A protein surface that mixes exposed hydrophobic side chains with acidic ones poses a double problem: a binder must cover the greasy groups without stranding the polar groups beside them. Such a surface was the site chosen here, on an XRE family DNA-binding transcriptional regulator from Terribacillus aidingensis, and the binder was a nanobody. All structures and outcomes below were computed, with each model judged at its interface, and none was measured.

The target sequence, possibly a single domain of the protein, was: MPFSYAPLWKHLIDVEETKSKMREDVGISSATLAKMGRNEYVAMEVLDKVCSHYQIPINQVIVWKEDE

The starting nanobody was: QVQLVESGGGSVQAGGSLRLSCAASGSTSSIVMAGWFRQAPGKEREGVAALNTRTGSTYYANSVKGRFTVSLDNAKNTVYLQMNSLKPEDTALYYCAALVRLPTSGRERPLELYWGQGTQVTVSA

Structure prediction before any mutation:
């Protein structure tokens, strides 16, 4: 998968929040959280909501990984 | 960098159709997802439809499934939203958005979300 949500997981560690707490606070489904855990695409709306909630740029949520 | 310009908004009666266009310019080969959001007055911005430019996969909000179709014309670098069977509830400012890989060296490329200026869609009863 070319997507990685590793930046978001690091951010949650930094702010001492669980993934479940983030899901509840941002208002996303458990199915969507599971997709993020598998580095699958989620709707751009989800990405927008996460960025707005934590006031972080999208590159602190998701990155594109290409092997060069 | 990527620039997005929407067009095709307007007023239509319920049951009618409109096609929105989003012309992309700049580093368009770096776009990995493109799609449409909308915001009605006093409401939160919501996602409407999106397209993965690499796989062609499409995604729709439940409220528009079966009525709206997102598509891509690679030759024109343009993303379309065909809106059929329009309802007054579809009235909103519609934004084009694109998820773009930034031109940086290294193992990982940052992603950025670019927005258009918006085009108004008004559906009267």
């Amino acid at each position: 998968m070319p997507f990685s949500y590793a930046p978001l997981w690091k951010h949650l560690i930094d702010v001492e929040e669980t993934k479940s707490k983030m899901r509840e606070d941002v208002g996303i489904s458990s199915a969507t959280l599971a997709k993020m855990g598998r580095n699958e695409y989620v709707a751009m709306e989800v990405l927008d909501k996460v960025c707005s909630h934590y006031q972080i740029p999208i590159n602190q949520v998701i990155v594109w990984k290409e092997d060069e | 960098q990527v620039q997005l310009v929407e067009s095709g908004g307007g007023s239509v009666q319920a049951g009618g159709s409109l096609r929105l266009s989003c012309a992309a310019s700049g580093s368009t080969s770096s776009i990995v997802m493109a799609g449409w959001f909308r915001q009605a007055p006093g409401k939160e911005r919501e996602g409407v439809a999106a397209l993965n430019t690499r796989t062609g996969s499409t995604y729709y909000a439940n409220s528009v499934k079966g009525r709206f179709t997102v598509s891509l014309d690679n030759a024109k670098n343009t993303v379309y939203l065909q809106m059929n069977s329009l309802k007054p509830e579809d009235t909103a400012l519609y934004y084009c958005a694109a998820l773009v890989r930034l031109p940086t060296s290294g193992r990982e490329r940052p992603l950025e979300l670019y927005w258009g200026q918006g085009t108004q869609v008004t559906v009267s009863a």

Residues are numbered sequentially along each chain, without an antibody numbering scheme. In the starting model, the nanobody's framework met a target helix carrying M44, E45 and D48. CDR1 and CDR2 reached the target's Y41 and W64, while CDR3 lay along its loop from I62 to E66. Each design made one change to the baseline, the best sequence found up to that point.

The first change, G35R, replaced a CDR1 glycine that only grazed the target's M44. In its presence, predicted binding was greatly diminished, and no reliable pose emerged. There were thus no new contacts to interpret, but a long, charged side chain probably could not fit where glycine had sat so near the methionine. The starting sequence remained the baseline.

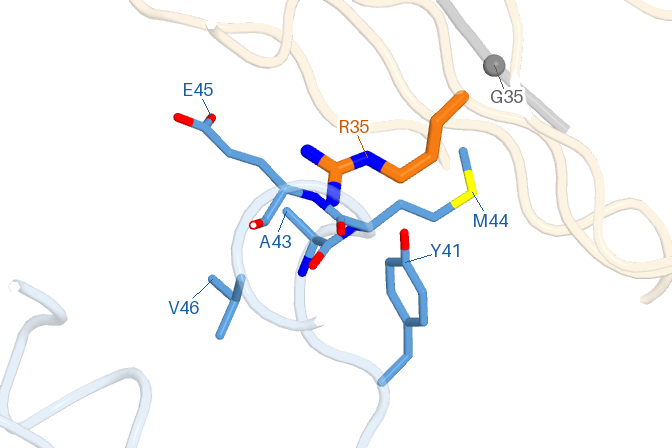
G35R laid onto the earlier design's pose near target Y41 and A43 to V46, with the old side chain gray, the new one orange and target residues blue. Only one of the repeated predictions is pictured each time, with dashes for its possible hydrogen bonds; the text counts only contacts that most of the models share.

In CDR2, A50W put tryptophan in place of an alanine that made slight contact with target Y41 and M44. The predicted effect on binding was negligible. The indole ring packed against M44, so there was evidently room for it, but added bulk alone seemed to bring no net benefit. Alanine was kept.

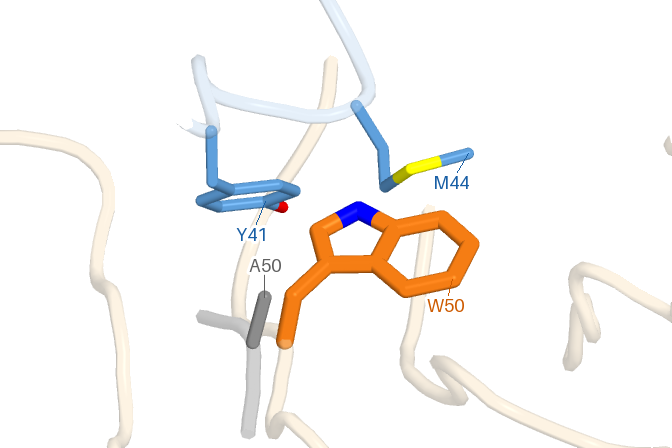
A50W beside target Y41 and M44.

L111P altered a CDR3 leucine that rested on the target's F3, I62, V63 and W64. According to the prediction, this variant bound better than the baseline. Proline kept I62 and W64 but exchanged F3 and V63 for I58 and N59. Elsewhere, binder A50, Y59 and L99 gained packing on target M44, A43 and I62, respectively, while binder V32 left F3 and binder R54 left W64. The compact ring, which restricts the backbone, may have let the whole nanobody settle differently. L111P entered the baseline.

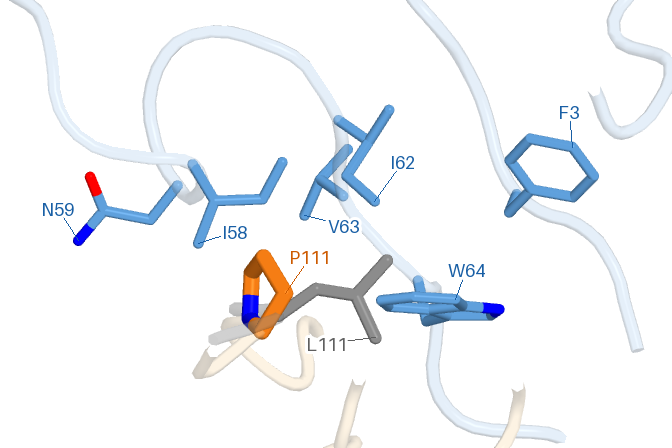
L111P among target F3, I58, N59, I62, V63 and W64.

Also in CDR3, R101P replaced an arginine that lay against the target's W64. In silico, this proved a large improvement. Proline stayed on W64 and also reached target M1. Binder R109 added packing on target M1 and E66, and binder L113 on target I58, although binder L99 slipped off target I62. Proline rings pack well against aromatic faces, and this one probably covered the tryptophan without arginine's flexibility or charge. The baseline now carried both prolines.

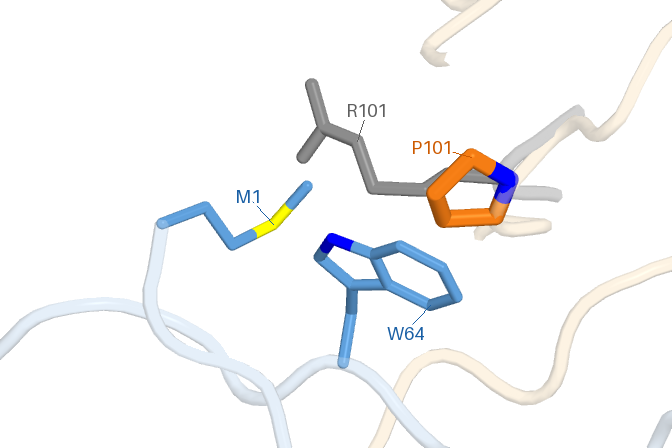
R101P with target M1 and W64.

P111R then substituted arginine for the proline nestled among target I58, N59, I62 and W64. With this change, modelled binding appeared far weaker, and the nanobody could not be placed with confidence. A long cation was presumably a poor match for this largely hydrophobic patch, and the loop also lost proline's restraint. The change was discarded.

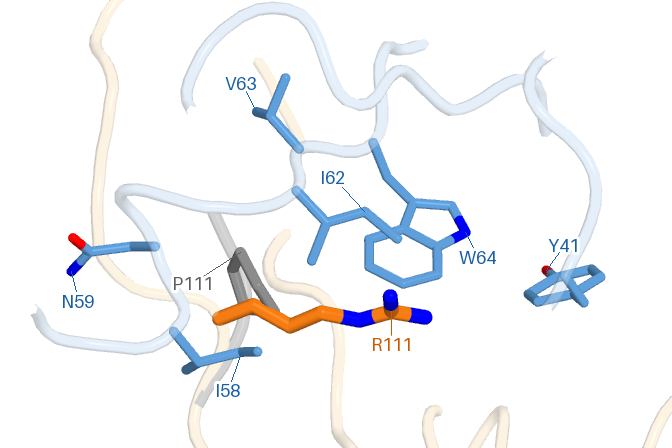
P111R laid onto the earlier design's pose near target Y41, I58, N59 and I62 to W64.

M33A shortened a CDR1 methionine that spanned the target's Y41 and M44. The prediction called for a large reduction in binding. Alanine touched M44 but could not reach Y41, and binder A50 and Y59 lost their packing on target M44 and V42, respectively. Methionine's length seemed to fill space on which its neighbours also depended, and it was retained.

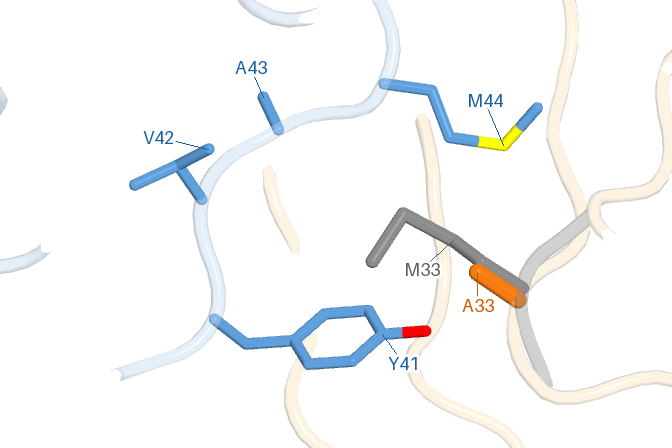
M33A facing target Y41, V42, A43 and M44.

Y59D exchanged a CDR2 tyrosine, packed on target V42 and A43, for aspartate. This variant was predicted to bind worse than the baseline. The short acid merely brushed A43. Binder L99 regained target I62, but binder N52, R109 and L113 lost packing on target Y41, W64 and I58, respectively. Removing the broad ring probably uncovered a surface that a carboxylate could not cover, and the change was dropped.

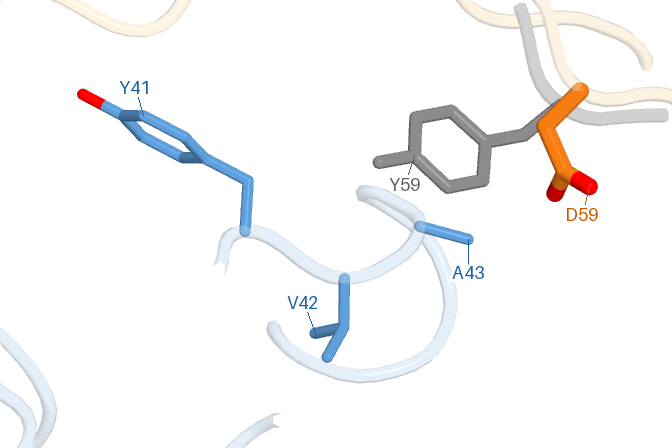
Y59D near target Y41, V42 and A43.

Y59R tested the opposite charge in place of the same tyrosine on target V42 and A43. The computation showed a step down in binding. Arginine packed on A43 but brought its positive charge close to the target's K35. Binder L99 picked up target I58, while binder P101 lost target M1. Repulsion may have contributed, but since both charges fared worse, loss of the aromatic ring was the simpler shared explanation. Tyrosine stayed.

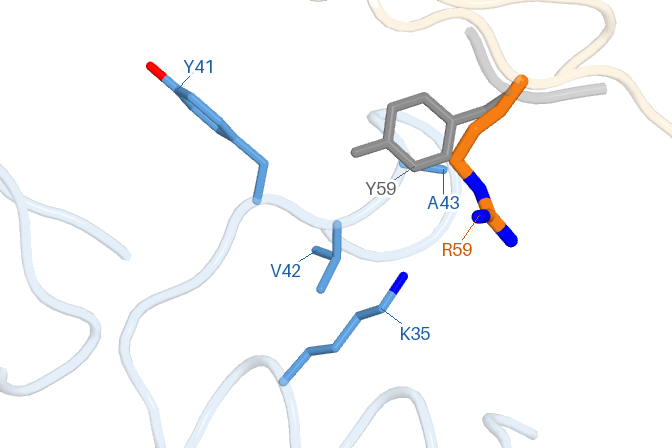
Y59R with target K35, Y41, V42 and A43.

At the base of CDR3, A97Y enlarged an alanine that scarcely met the target's M44. In the presence of tyrosine, predicted binding fell sharply. The new ring packed on M44, as did binder L113, but binder M33 and A50 lost that residue, and binder G47 lost its backbone hydrogen bond to target E45. The ring apparently gained its contact by displacing more useful ones, so the baseline stood.

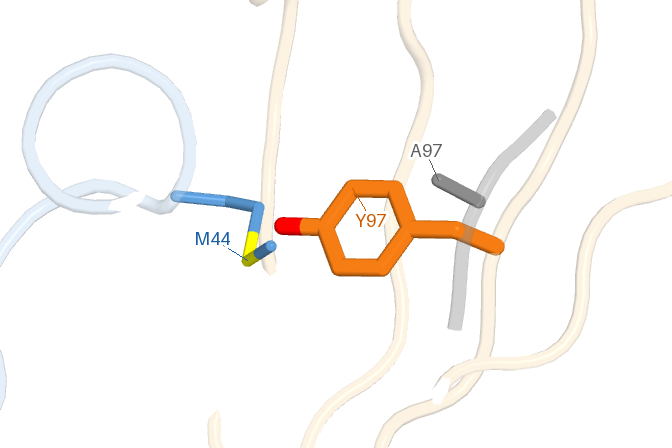
A97Y next to target M44.

P111L restored the original leucine in place of the proline on target I58, N59, I62 and W64, now with P101 present. The predicted result was a large loss of binding. Leucine returned to target F3, I62, V63 and W64. Binder Y59 shifted from target V42 to Y41, binder A50 lost target M44, and binder N52 lost target Y41. Since a hydrophobic replacement had suffered as a charged one had, proline's shape and backbone restraint probably mattered beyond its greasiness. P111 was kept.

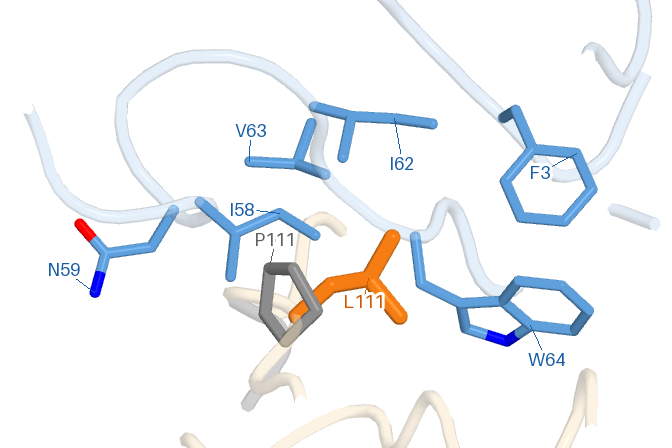
P111L among target F3, I58, N59, I62, V63 and W64.

The neighbouring CDR3 proline, changed in P110R, lay only lightly against target N59 and V63. By prediction, the variant bound less well than the baseline. Arginine made only glancing contact with target N59 and W64. Binder L99 gained target I62, but binder A50 and N52 came away from target M44 and Y41, respectively. With so little direct contact, this proline may have served mainly to shape the loop, and it was left in place.

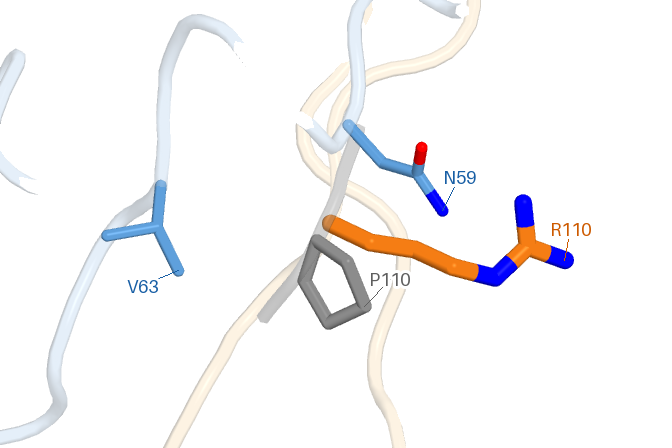
P110R near target N59 and V63.

A34V added two methyl groups to a CDR1 alanine at the fringe of the target's M44. In silico, the change looked neutral. Valine likewise only skimmed M44, suggesting that the extra carbons found no target surface to cover. It was not carried forward.

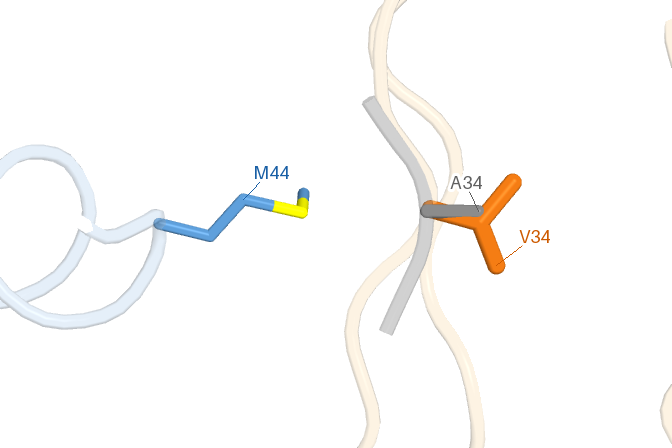
A34V near target M44.

A50N placed an amide on the CDR2 alanine, which in this baseline packed on target M44. With asparagine present, predicted binding was enhanced. The side chain kept that packing and formed a hydrogen bond to the M44 backbone. Binder Y59 gained a hydrogen bond to target E45, and binder V32 and L99 gained packing on target Y41 and I62, respectively. In exchange, binder M33, Y59 and R109 lost packing on target Y41, V42 and W64, in that order. Tryptophan had offered packing alone, so satisfying a backbone polar group was the likely advantage. A50N joined the baseline.

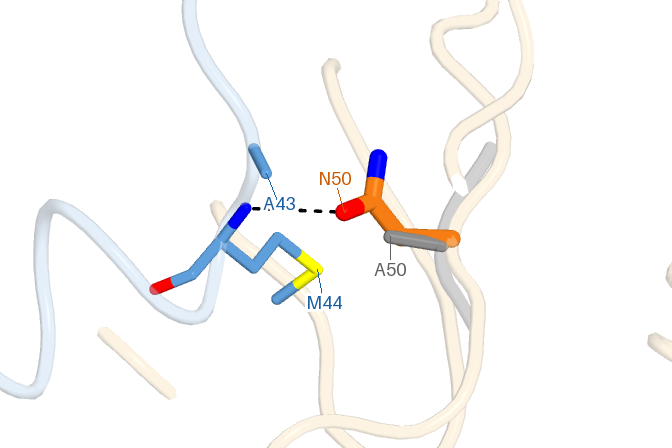
A50N beside target A43 and M44.

L99V trimmed a CDR3 leucine that sat against target I62 and W64. The prediction showed essentially no effect on binding. Valine packed on target I58 instead, while binder M33 gained target F3, Y41 and L47. The flexible methionine may have compensated for the smaller side chain. Leucine remained in the baseline.

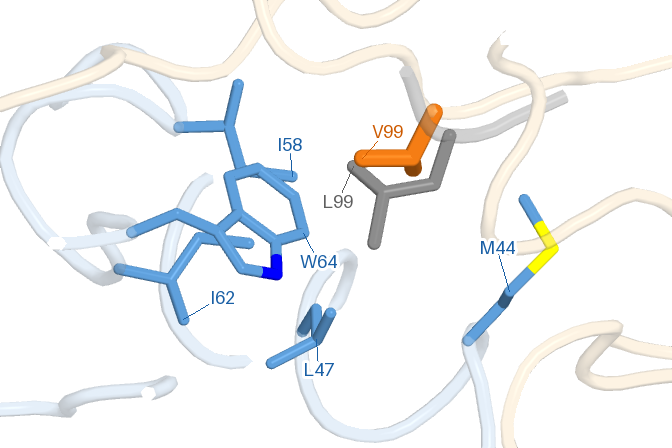
L99V among target M44, L47, I58, I62 and W64.

M33T put threonine in place of the CDR1 methionine, which now packed only on target M44. This variant was modelled as a weaker binder than the baseline. Threonine also packed on M44, so the contacts did not explain the difference. As with alanine, a shorter side chain may have filled the space less completely. The change was set aside.

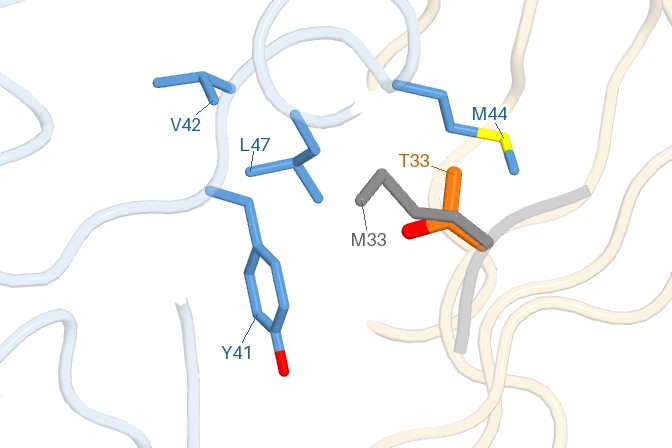
M33T facing target Y41, V42, M44 and L47.

L99I moved the branch point of the leucine resting on target I62 and W64. The computed outcome was about even with the baseline. Isoleucine kept W64 and traded I62 for target M44, while binder T55 gained packing on target Y41. Together with valine, it suggested that several branched hydrophobic shapes could serve here. The baseline was unchanged.

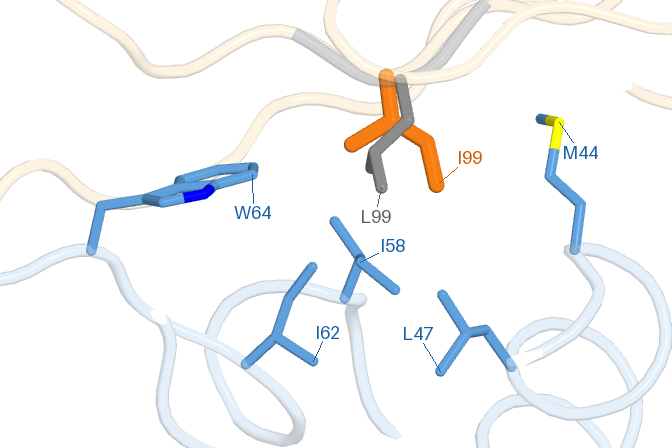
L99I among target M44, L47, I58, I62 and W64.

In CDR2, T55E replaced a threonine in marginal contact with the target's Y41. In the presence of glutamate, predicted binding appeared unaffected. The longer side chain packed on Y41 but made no new polar contact, and any gain from packing was probably too small to matter. Threonine was retained.

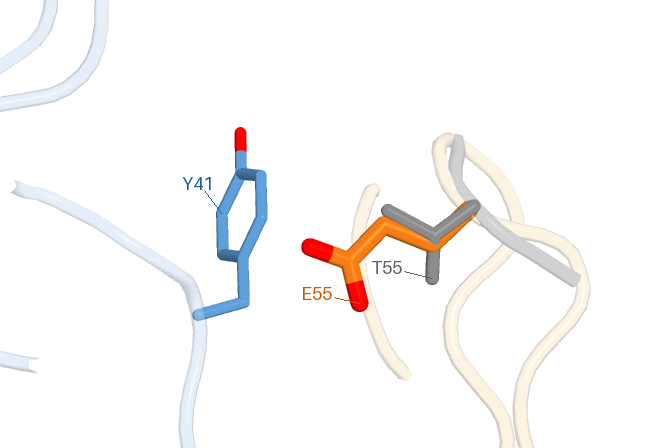
T55E beside target Y41.

The best design overall combined L111P, R101P and A50N. It was predicted to bind far better than the starting nanobody, with a confidently modelled interface.

Its sequence was: QVQLVESGGGSVQAGGSLRLSCAASGSTSSIVMAGWFRQAPGKEREGVANLNTRTGSTYYANSVKGRFTVSLDNAKNTVYLQMNSLKPEDTALYYCAALVPLPTSGRERPPELYWGQGTQVTVSA

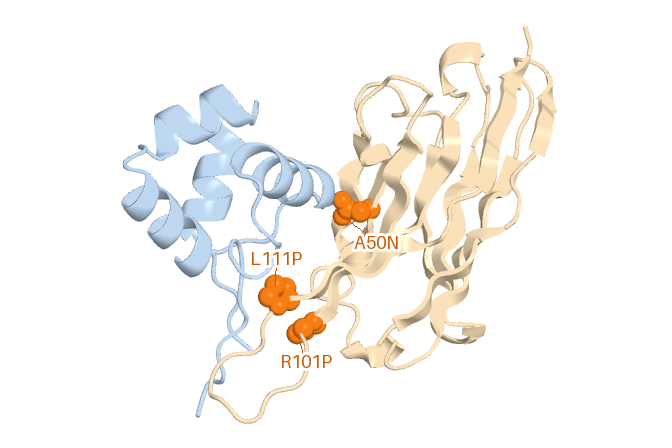
The whole final complex, with the target pale blue, the binder pale orange and the side chains that differ from the start as orange spheres.

The predictions favored a binder built around two hydrophobic centres on the target, W64 and M44. Around W64 and the nearby I58 and I62, they favored compact, rigid prolines at binder positions 101 and 111, with proline 110 alongside. Leucine, valine and isoleucine served about equally at binder position 99. Around M44, they favored a long, flexible methionine at binder position 33, an asparagine at 50 to hydrogen-bond with the target backbone, and a tyrosine at 59 to cover target A43 and bond to E45.

Other contacts framed these centres in the final model, although the residues making them were never varied. In the binder's framework, F37 packed on the target helix, R45 formed a salt bridge with target D48, and the G47 backbone bonded to target E45. In CDR3, R107 and R109 paired backbone to backbone with target E66 and W64, respectively, and R109 also formed a salt bridge with E66.

The predictions disfavored large side chains at binder positions 35 and 97 beside target M44, shorter ones at 33, either charge at 59, and replacement of the prolines at 110 and 111. Extra bulk at 34, 50 or 55 brought no computed gain. On this target, the models rewarded close fit and a well-placed hydrogen bond more than side-chain size.